# Fitting a helical minibinder to a hydrophobic surface of Pds5

A protein surface rich in aliphatic and aromatic side chains poses a problem of shape. A binder has to cover those groups closely enough to exclude water, without crowding them or stranding nearby charges and backbone polar groups. Here the surface belongs to sister chromatid cohesion protein Pds5 from Quercus suber, and the binder is a 64-residue miniprotein.

The target sequence, which may be a single domain: MTSFDKELEKQLKETGNRLLNPPSSIDDLFILLDEIKNLLTYVEQAPSKLMRDALLPLVKALITNKLLRNAEMDMKISVVSCITEITRITAPDTPYKDEQMKEIFQLIVAAFETLSNLATHSYTKVVSILDTVTKVKLP

The starting binder: MELLELVKEAGESILKWYRYYIKEDDDDDDDEDDEILGKYERLLDKFAERVARKREKRRKRRRR

Every structure here is modelled, and every binding outcome is predicted from those models rather than measured.

Initially, the binder's first helix runs from Leu3, against target Tyr123, past target Phe112 and Phe105 to Tyr21, beside the target loop around Pro92. Its second helix covers target Phe112 and the stretch around Leu115. Substitutions are always made in the binder, and each trial is compared with the parent sequence, meaning the best design so far.

## Trial 1: p.Ile14Leu and p.Trp17Gln

With p.Ile14Leu and p.Trp17Gln in the first helix, predicted affinity is higher. Binder position 14 keeps target Phe105 and exchanges Phe112 for Ile108 and Val133. Gln17 gives up the tryptophan's contacts with target Thr87 and Ile108, but reaches Phe105 and Leu138 and hydrogen-bonds to the Val133 backbone, as binder Ser13 now does too. Satisfying backbone polar groups may compensate for losing the large ring, though neither substitution is tested alone. Both are carried forward.

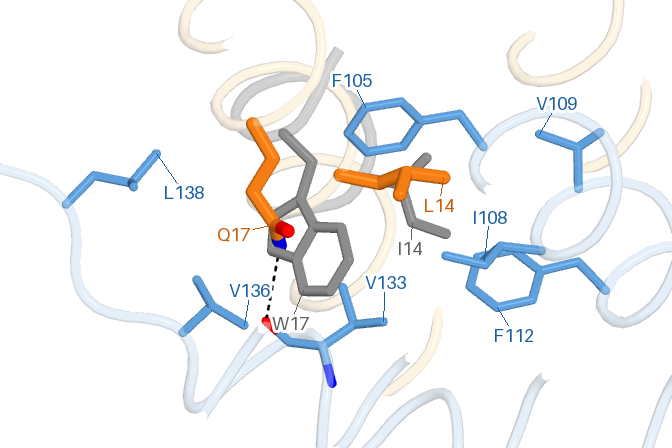
Binder p.Trp17Gln and p.Ile14Leu near target Phe105, Ile108 and Val133, with old side chains gray, new ones orange and target residues blue. Here and below, any dashes link polar atoms that lie close in one sampled model; the text goes by what most predictions agree on, which may be fewer bonds.

## Trial 2: p.Leu6Lys and p.Tyr21Phe

Combining p.Leu6Lys with p.Tyr21Phe leaves computed binding essentially unchanged. Binder Lys6 trades packing against target Leu130 for contact with Val127 and a salt bridge to Asp131. Binder Phe21 occupies the tyrosine's site but, lacking the hydroxyl, loses hydrogen bonds to the backbone of target Pro92 and Asp93. The substitutions could each be neutral, or could cancel. The parent sequence stays.

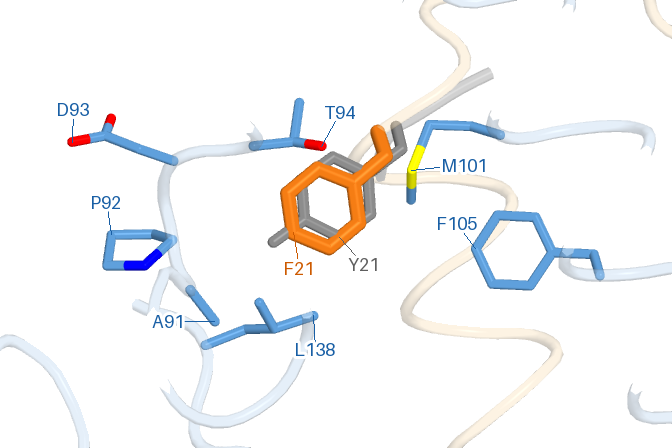
Binder p.Tyr21Phe beside target Pro92, Asp93 and Met101.

## Trial 3: p.Leu14Met and p.Tyr21Thr

The design carrying p.Leu14Met and p.Tyr21Thr is predicted to bind worse. Its placement on the target is too uncertain to describe new contacts. Threonine is probably too short to span target Pro92, Met101 and Leu138 as tyrosine does, while flexible methionine may fit less snugly against target Phe105 and Ile108. Neither is kept.

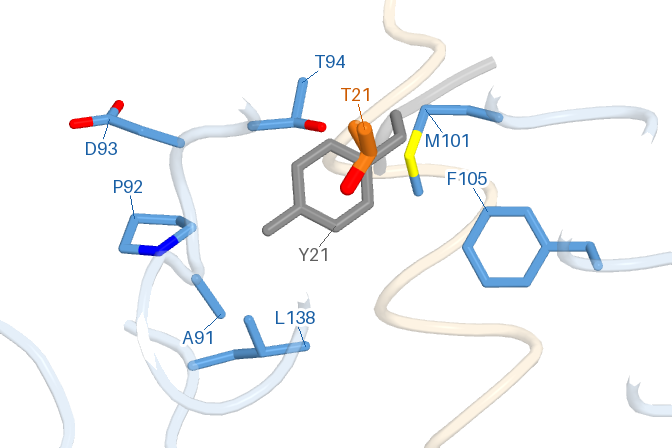
Binder p.Tyr21Thr with target Pro92, Met101 and Leu138.

## Trial 4: p.Tyr21Phe and p.Phe47Val

When p.Tyr21Phe is paired with p.Phe47Val, computed binding goes up. Binder Phe21 again preserves the ring's packing without the hydrogen bonds. On the second helix, position 47 moves from target Leu115 to Phe112 and Glu113, and binder Leu43 gains target Val109. The smaller valine may let this helix settle more closely, although the gain cannot be assigned to it alone. Both substitutions enter the parent sequence.

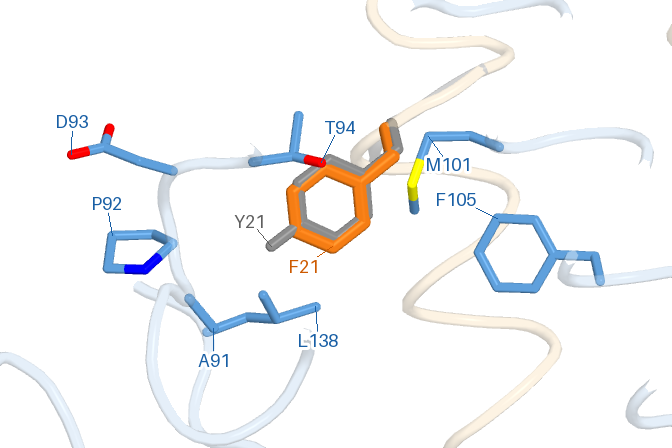
Binder p.Tyr21Phe among target Pro92, Thr94, Met101 and Leu138.

## Trial 5: p.Tyr18Gln and p.Phe21Leu

After p.Tyr18Gln and p.Phe21Leu, predicted affinity is much lower. Binder position 18 still meets target Phe105. Leu21 stays by the loop and picks up target Phe105 but no longer reaches Leu138, while the salt bridge to target Lys102 passes from binder Asp33 to Glu24. Leucine is hydrophobic, yet may not fill a space suited to a broad, flat ring. The pair is dropped.

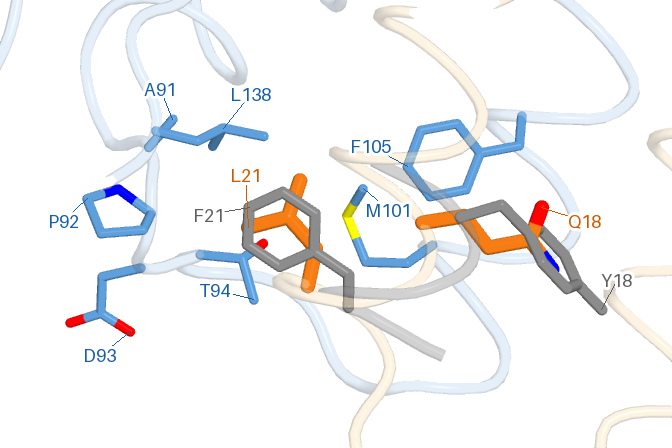
Binder p.Phe21Leu and p.Tyr18Gln near target Pro92, Phe105 and Leu138.

## Trial 6: p.Leu3Tyr and p.Phe21Leu

Together, p.Leu3Tyr and p.Phe21Leu send computed binding sharply down. In the parent sequence, these positions meet target Tyr123 and the Pro92 loop, at opposite ends of the site. The variant yields no reliable bound arrangement and is discarded. A second large loss involving binder Leu21 suggests that the ring matters, though Tyr3 may contribute.

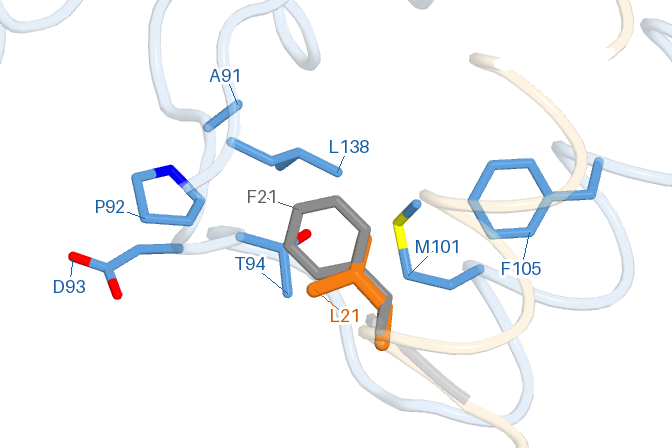
Binder p.Phe21Leu with target Pro92, Met101 and Leu138.

## Trial 7: p.Glu9Asn and p.Tyr18Val

With p.Glu9Asn and p.Tyr18Val, the binder is predicted to bind about as well as before. Position 9 only grazes target Thr134 in either form, and Val18 maintains contact with target Phe105, so an aromatic ring seems dispensable there. Binder Gln17 loses its backbone hydrogen bond and its contact with target Phe105 without evident net cost. The parent sequence is retained.

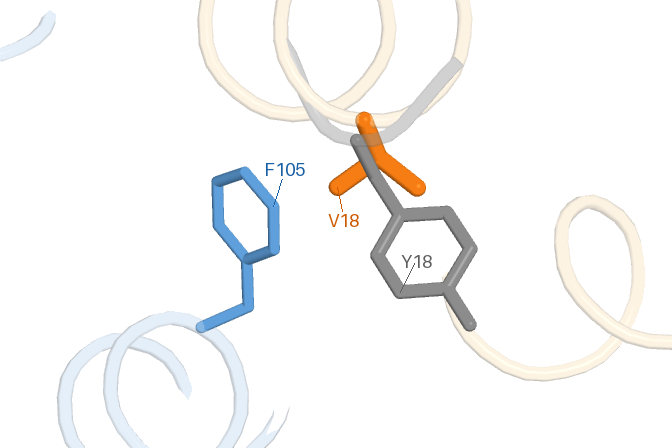
Binder p.Tyr18Val beside target Phe105.

## Trial 8: p.Ile22Thr and p.Val51Arg

Introducing p.Ile22Thr and p.Val51Arg lowers predicted affinity. Binder Thr22 touches the same target residues as isoleucine, Met101, Lys102 and Phe105, but offers less hydrocarbon and a hydroxyl that may be costly to bury. Arg51 loses valine's faint contact with target Leu115, and binder Asp33 loses its salt bridge. Either substitution could be responsible, and neither is adopted.

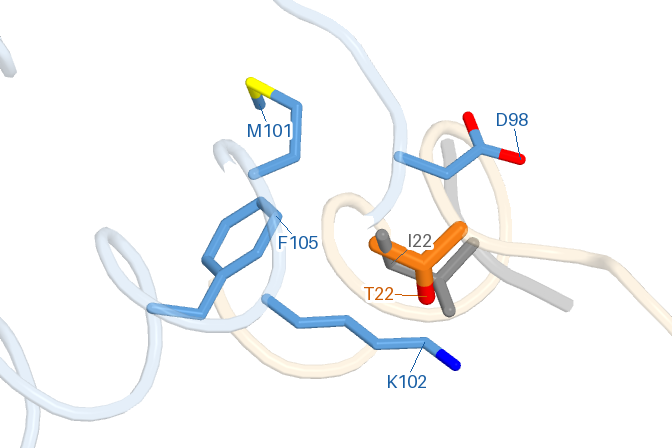
Binder p.Ile22Thr near target Met101, Lys102 and Phe105.

## Trial 9: p.Ser13Ala and p.Leu37Ala

On making p.Ser13Ala and p.Leu37Ala, computed binding goes down. Binder Ala13 still rests against target Val133 but has no hydroxyl to bond with its backbone, a plausible cause of the loss. Binder position 37 makes no lasting target contact either way, although shortening it could disturb packing between the helices. The parent sequence stands.

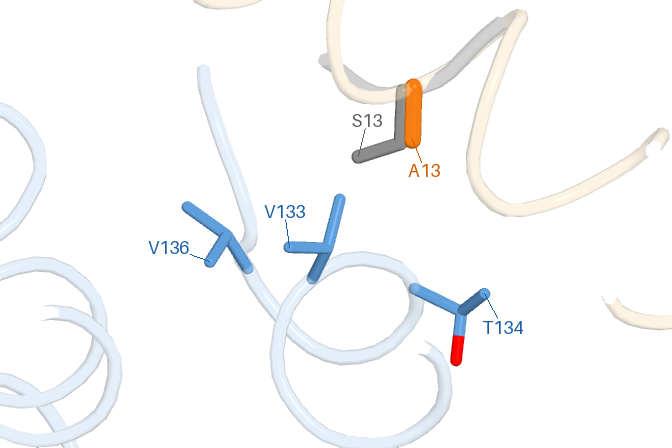
Binder p.Ser13Ala beside target Val133, Thr134 and Val136.

## Trial 10: p.Arg58Met

The single substitution p.Arg58Met gives higher predicted affinity. Neither side chain consistently touches the target, so contacts do not explain the gain. Position 58 lies in the strongly basic end of the second helix, where removing a positive charge might ease repulsion within the binder. Met58 is carried forward.

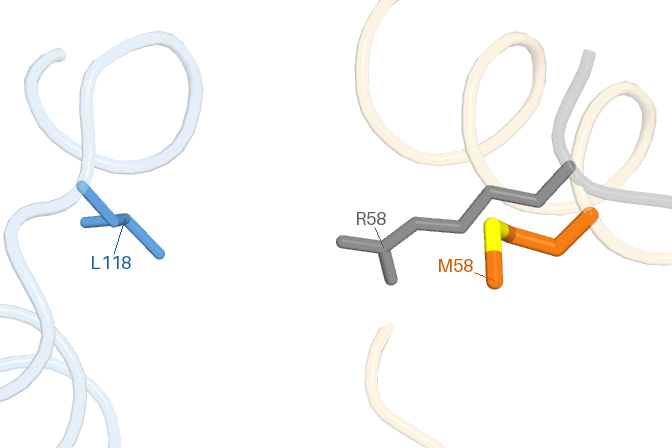
Binder p.Arg58Met with target Leu118.

## Trial 11: p.Asp26Glu and p.Val51Phe

A variant with p.Asp26Glu and p.Val51Phe is predicted to bind far worse. Binder position 26 remains off the interface. Phe51 makes a new contact with target Leu118, but binder Val47 loses target Phe112 and Glu113. The bulky ring may prop the second helix away from the surface, gaining a peripheral contact at the expense of central ones. Both are set aside.

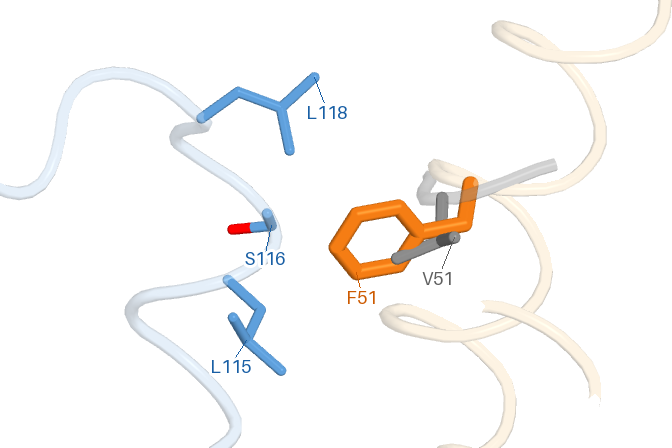
Binder p.Val51Phe near target Leu115, Ser116 and Leu118.

## Trial 12: p.Leu3Val and p.Val7Leu

Under p.Leu3Val and p.Val7Leu, computed binding falls steeply. Shortened to valine, binder position 3 merely brushes target Tyr123. Lengthened to leucine, position 7 switches from target Leu130 to Phe112, and distant binder Phe21 loses target Phe105, suggesting a shifted helix. Overall composition is unchanged, so where the hydrophobic bulk sits appears to matter. Neither is kept.

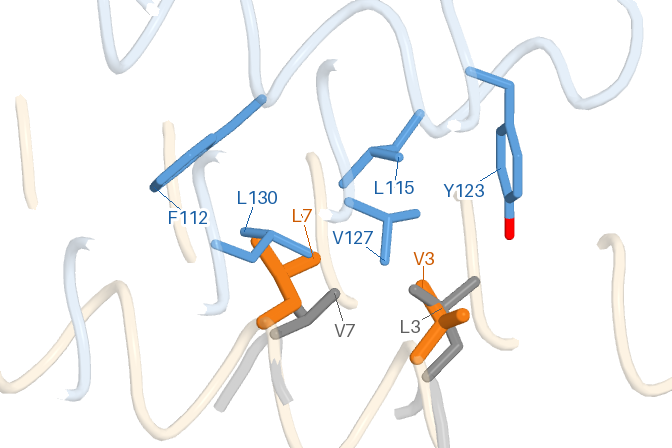
Binder p.Val7Leu and p.Leu3Val among target Phe112, Tyr123 and Leu130.

## Trial 13: p.Lys16Val

With p.Lys16Val alone, predicted affinity is lower. Both side chains only skim target Leu138, but binder Gln17 loses its packing on that residue, and binder Val7 loses target Leu130. The effect is probably indirect: valine branches close to the backbone and suits a helix less well than lysine. Lys16 stays.

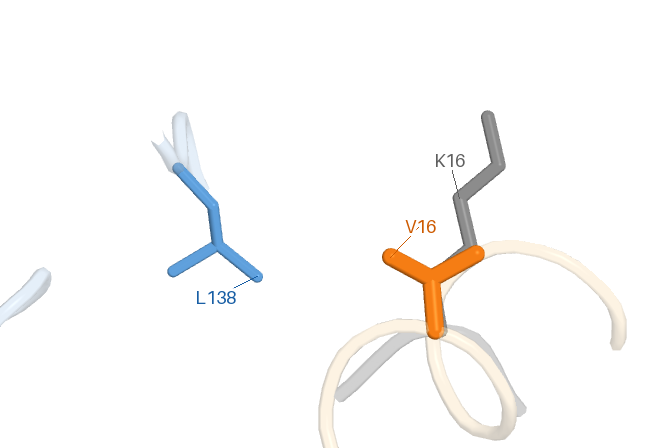
Binder p.Lys16Val beside target Leu138.

## Trial 14: p.Val7Ser and p.Asp33Glu

The combination of p.Val7Ser and p.Asp33Glu is predicted to bind much worse. Small, polar Ser7 scarcely reaches target Leu130. Glu33 loses the salt bridge to target Lys102, although binder Asp29 takes it over, and the second helix loses contacts with target Val109 and Phe112. Since the charge pairing is replaced, lost hydrophobic packing seems the likelier cause. The pair is rejected.

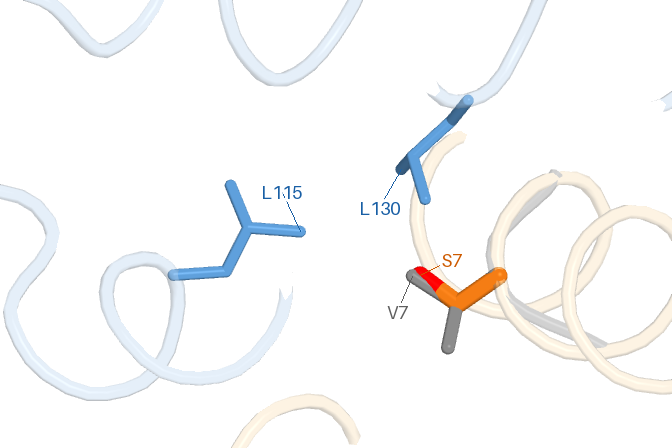
Binder p.Val7Ser near target Leu115 and Leu130.

## Trial 15: p.Leu3Ile and p.Leu43Phe

Following p.Leu3Ile and p.Leu43Phe, predicted affinity is far lower. Binder Ile3 makes only glancing contact with target Tyr123, much as valine does, hinting that leucine's shape matters. Binder Phe43 keeps target Val109 and Glu113, adding bulk without new partners. Binder Leu14 also loses target Val133, and either substitution might cause that loosening. The parent sequence is unchanged.

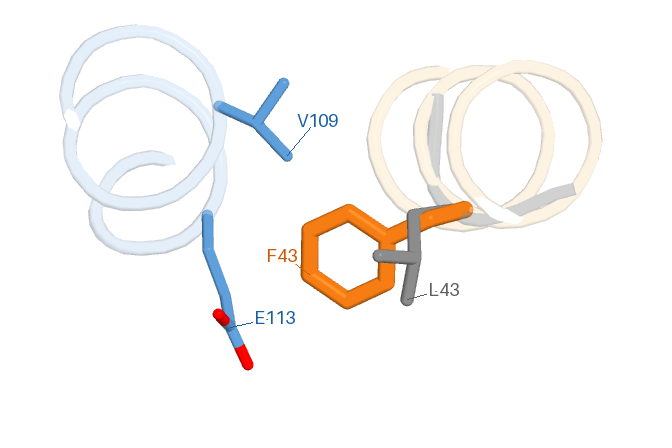
Binder p.Leu43Phe beside target Val109 and Glu113.

## Trial 16: p.Leu6Lys and p.Val47Ala

With p.Leu6Lys and p.Val47Ala, computed binding goes down greatly. Binder Lys6 again exchanges target Leu130 for a salt bridge with Asp131, while binder Ala47 no longer reaches target Phe112 or Glu113. Because Lys6 also appears in the neutral pair of trial 2, suspicion falls mainly on alanine, though Phe21 could mask a cost in that earlier pair. Neither is retained.

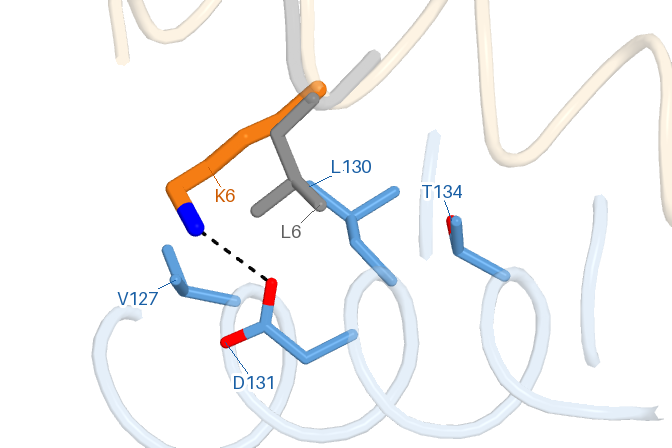
Binder p.Leu6Lys near target Val127, Leu130 and Asp131.

## Trial 17: p.Val7Leu and p.Asp25Asn

Pairing p.Val7Leu with p.Asp25Asn makes predicted affinity much lower. Binder Asn25 removes a negative charge near target Asp98, which would ordinarily help. However, binder Leu7 again moves from target Leu130 to Phe112, and binder Phe21 again loses target Phe105. This echo of trial 12 implicates leucine without isolating it. Both are discarded.

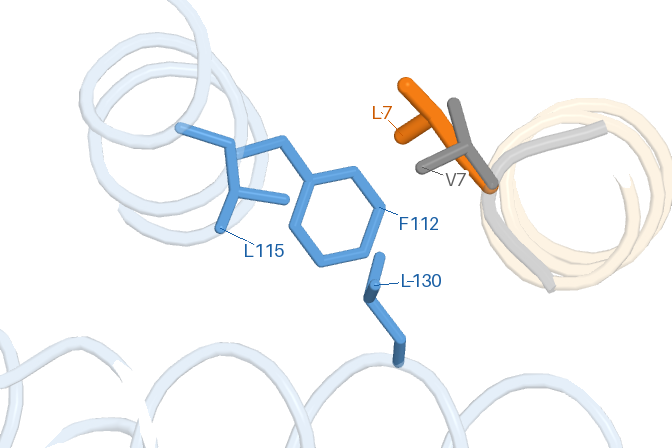
Binder p.Val7Leu among target Phe112, Leu115 and Leu130.

## What this target wants from a binder

The best design comes from trial 10 and carries p.Ile14Leu, p.Trp17Gln, p.Tyr21Phe, p.Phe47Val and p.Arg58Met. It is predicted to bind far better than the start, with a confidently modelled interface.

Its sequence: MELLELVKEAGESLLKQYRYFIKEDDDDDDDEDDEILGKYERLLDKVAERVARKREKMRKRRRR

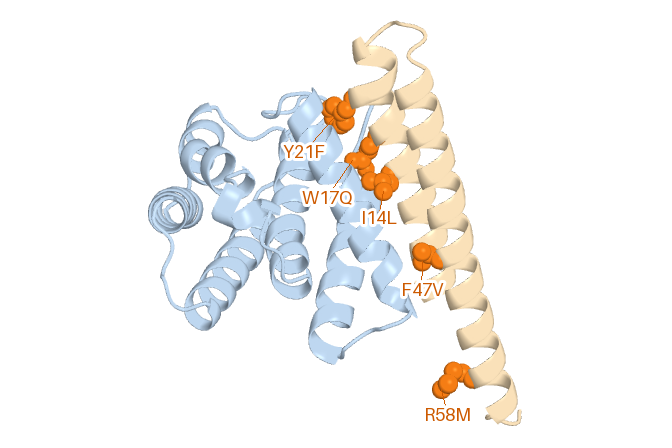
The final complex, with the target pale blue, the binder pale orange and side chains that differ from the start as orange spheres.

The predictions favor a closely fitted hydrophobic face on the first helix, though most evidence comes from paired substitutions. Binder Leu3 meets target Tyr123, binder Leu6 and Val7 cover target Leu130, and binder Leu14 sits among target Phe105, Ile108, Phe112 and Val133. An aromatic ring is favored at binder position 21, between target Pro92, Met101 and Leu138, with hydrophobic Ile22 next to it. The binder's polar Ser13 and Gln17 fit where they can hydrogen-bond to the target Val133 backbone.

On the second helix, the predictions favor moderately sized aliphatic residues, Leu43 and Val47, over target Val109, Phe112 and Glu113. Outside the main contacts, they prefer lysine to valine at binder position 16 and methionine to arginine at 58. They argue against valine or isoleucine at 3, leucine or serine at 7, losing the ring at 21, alanine at 47, and extra bulk at 43 or 51. A new salt bridge or edge contact is not predicted to repay the loss of central hydrophobic packing.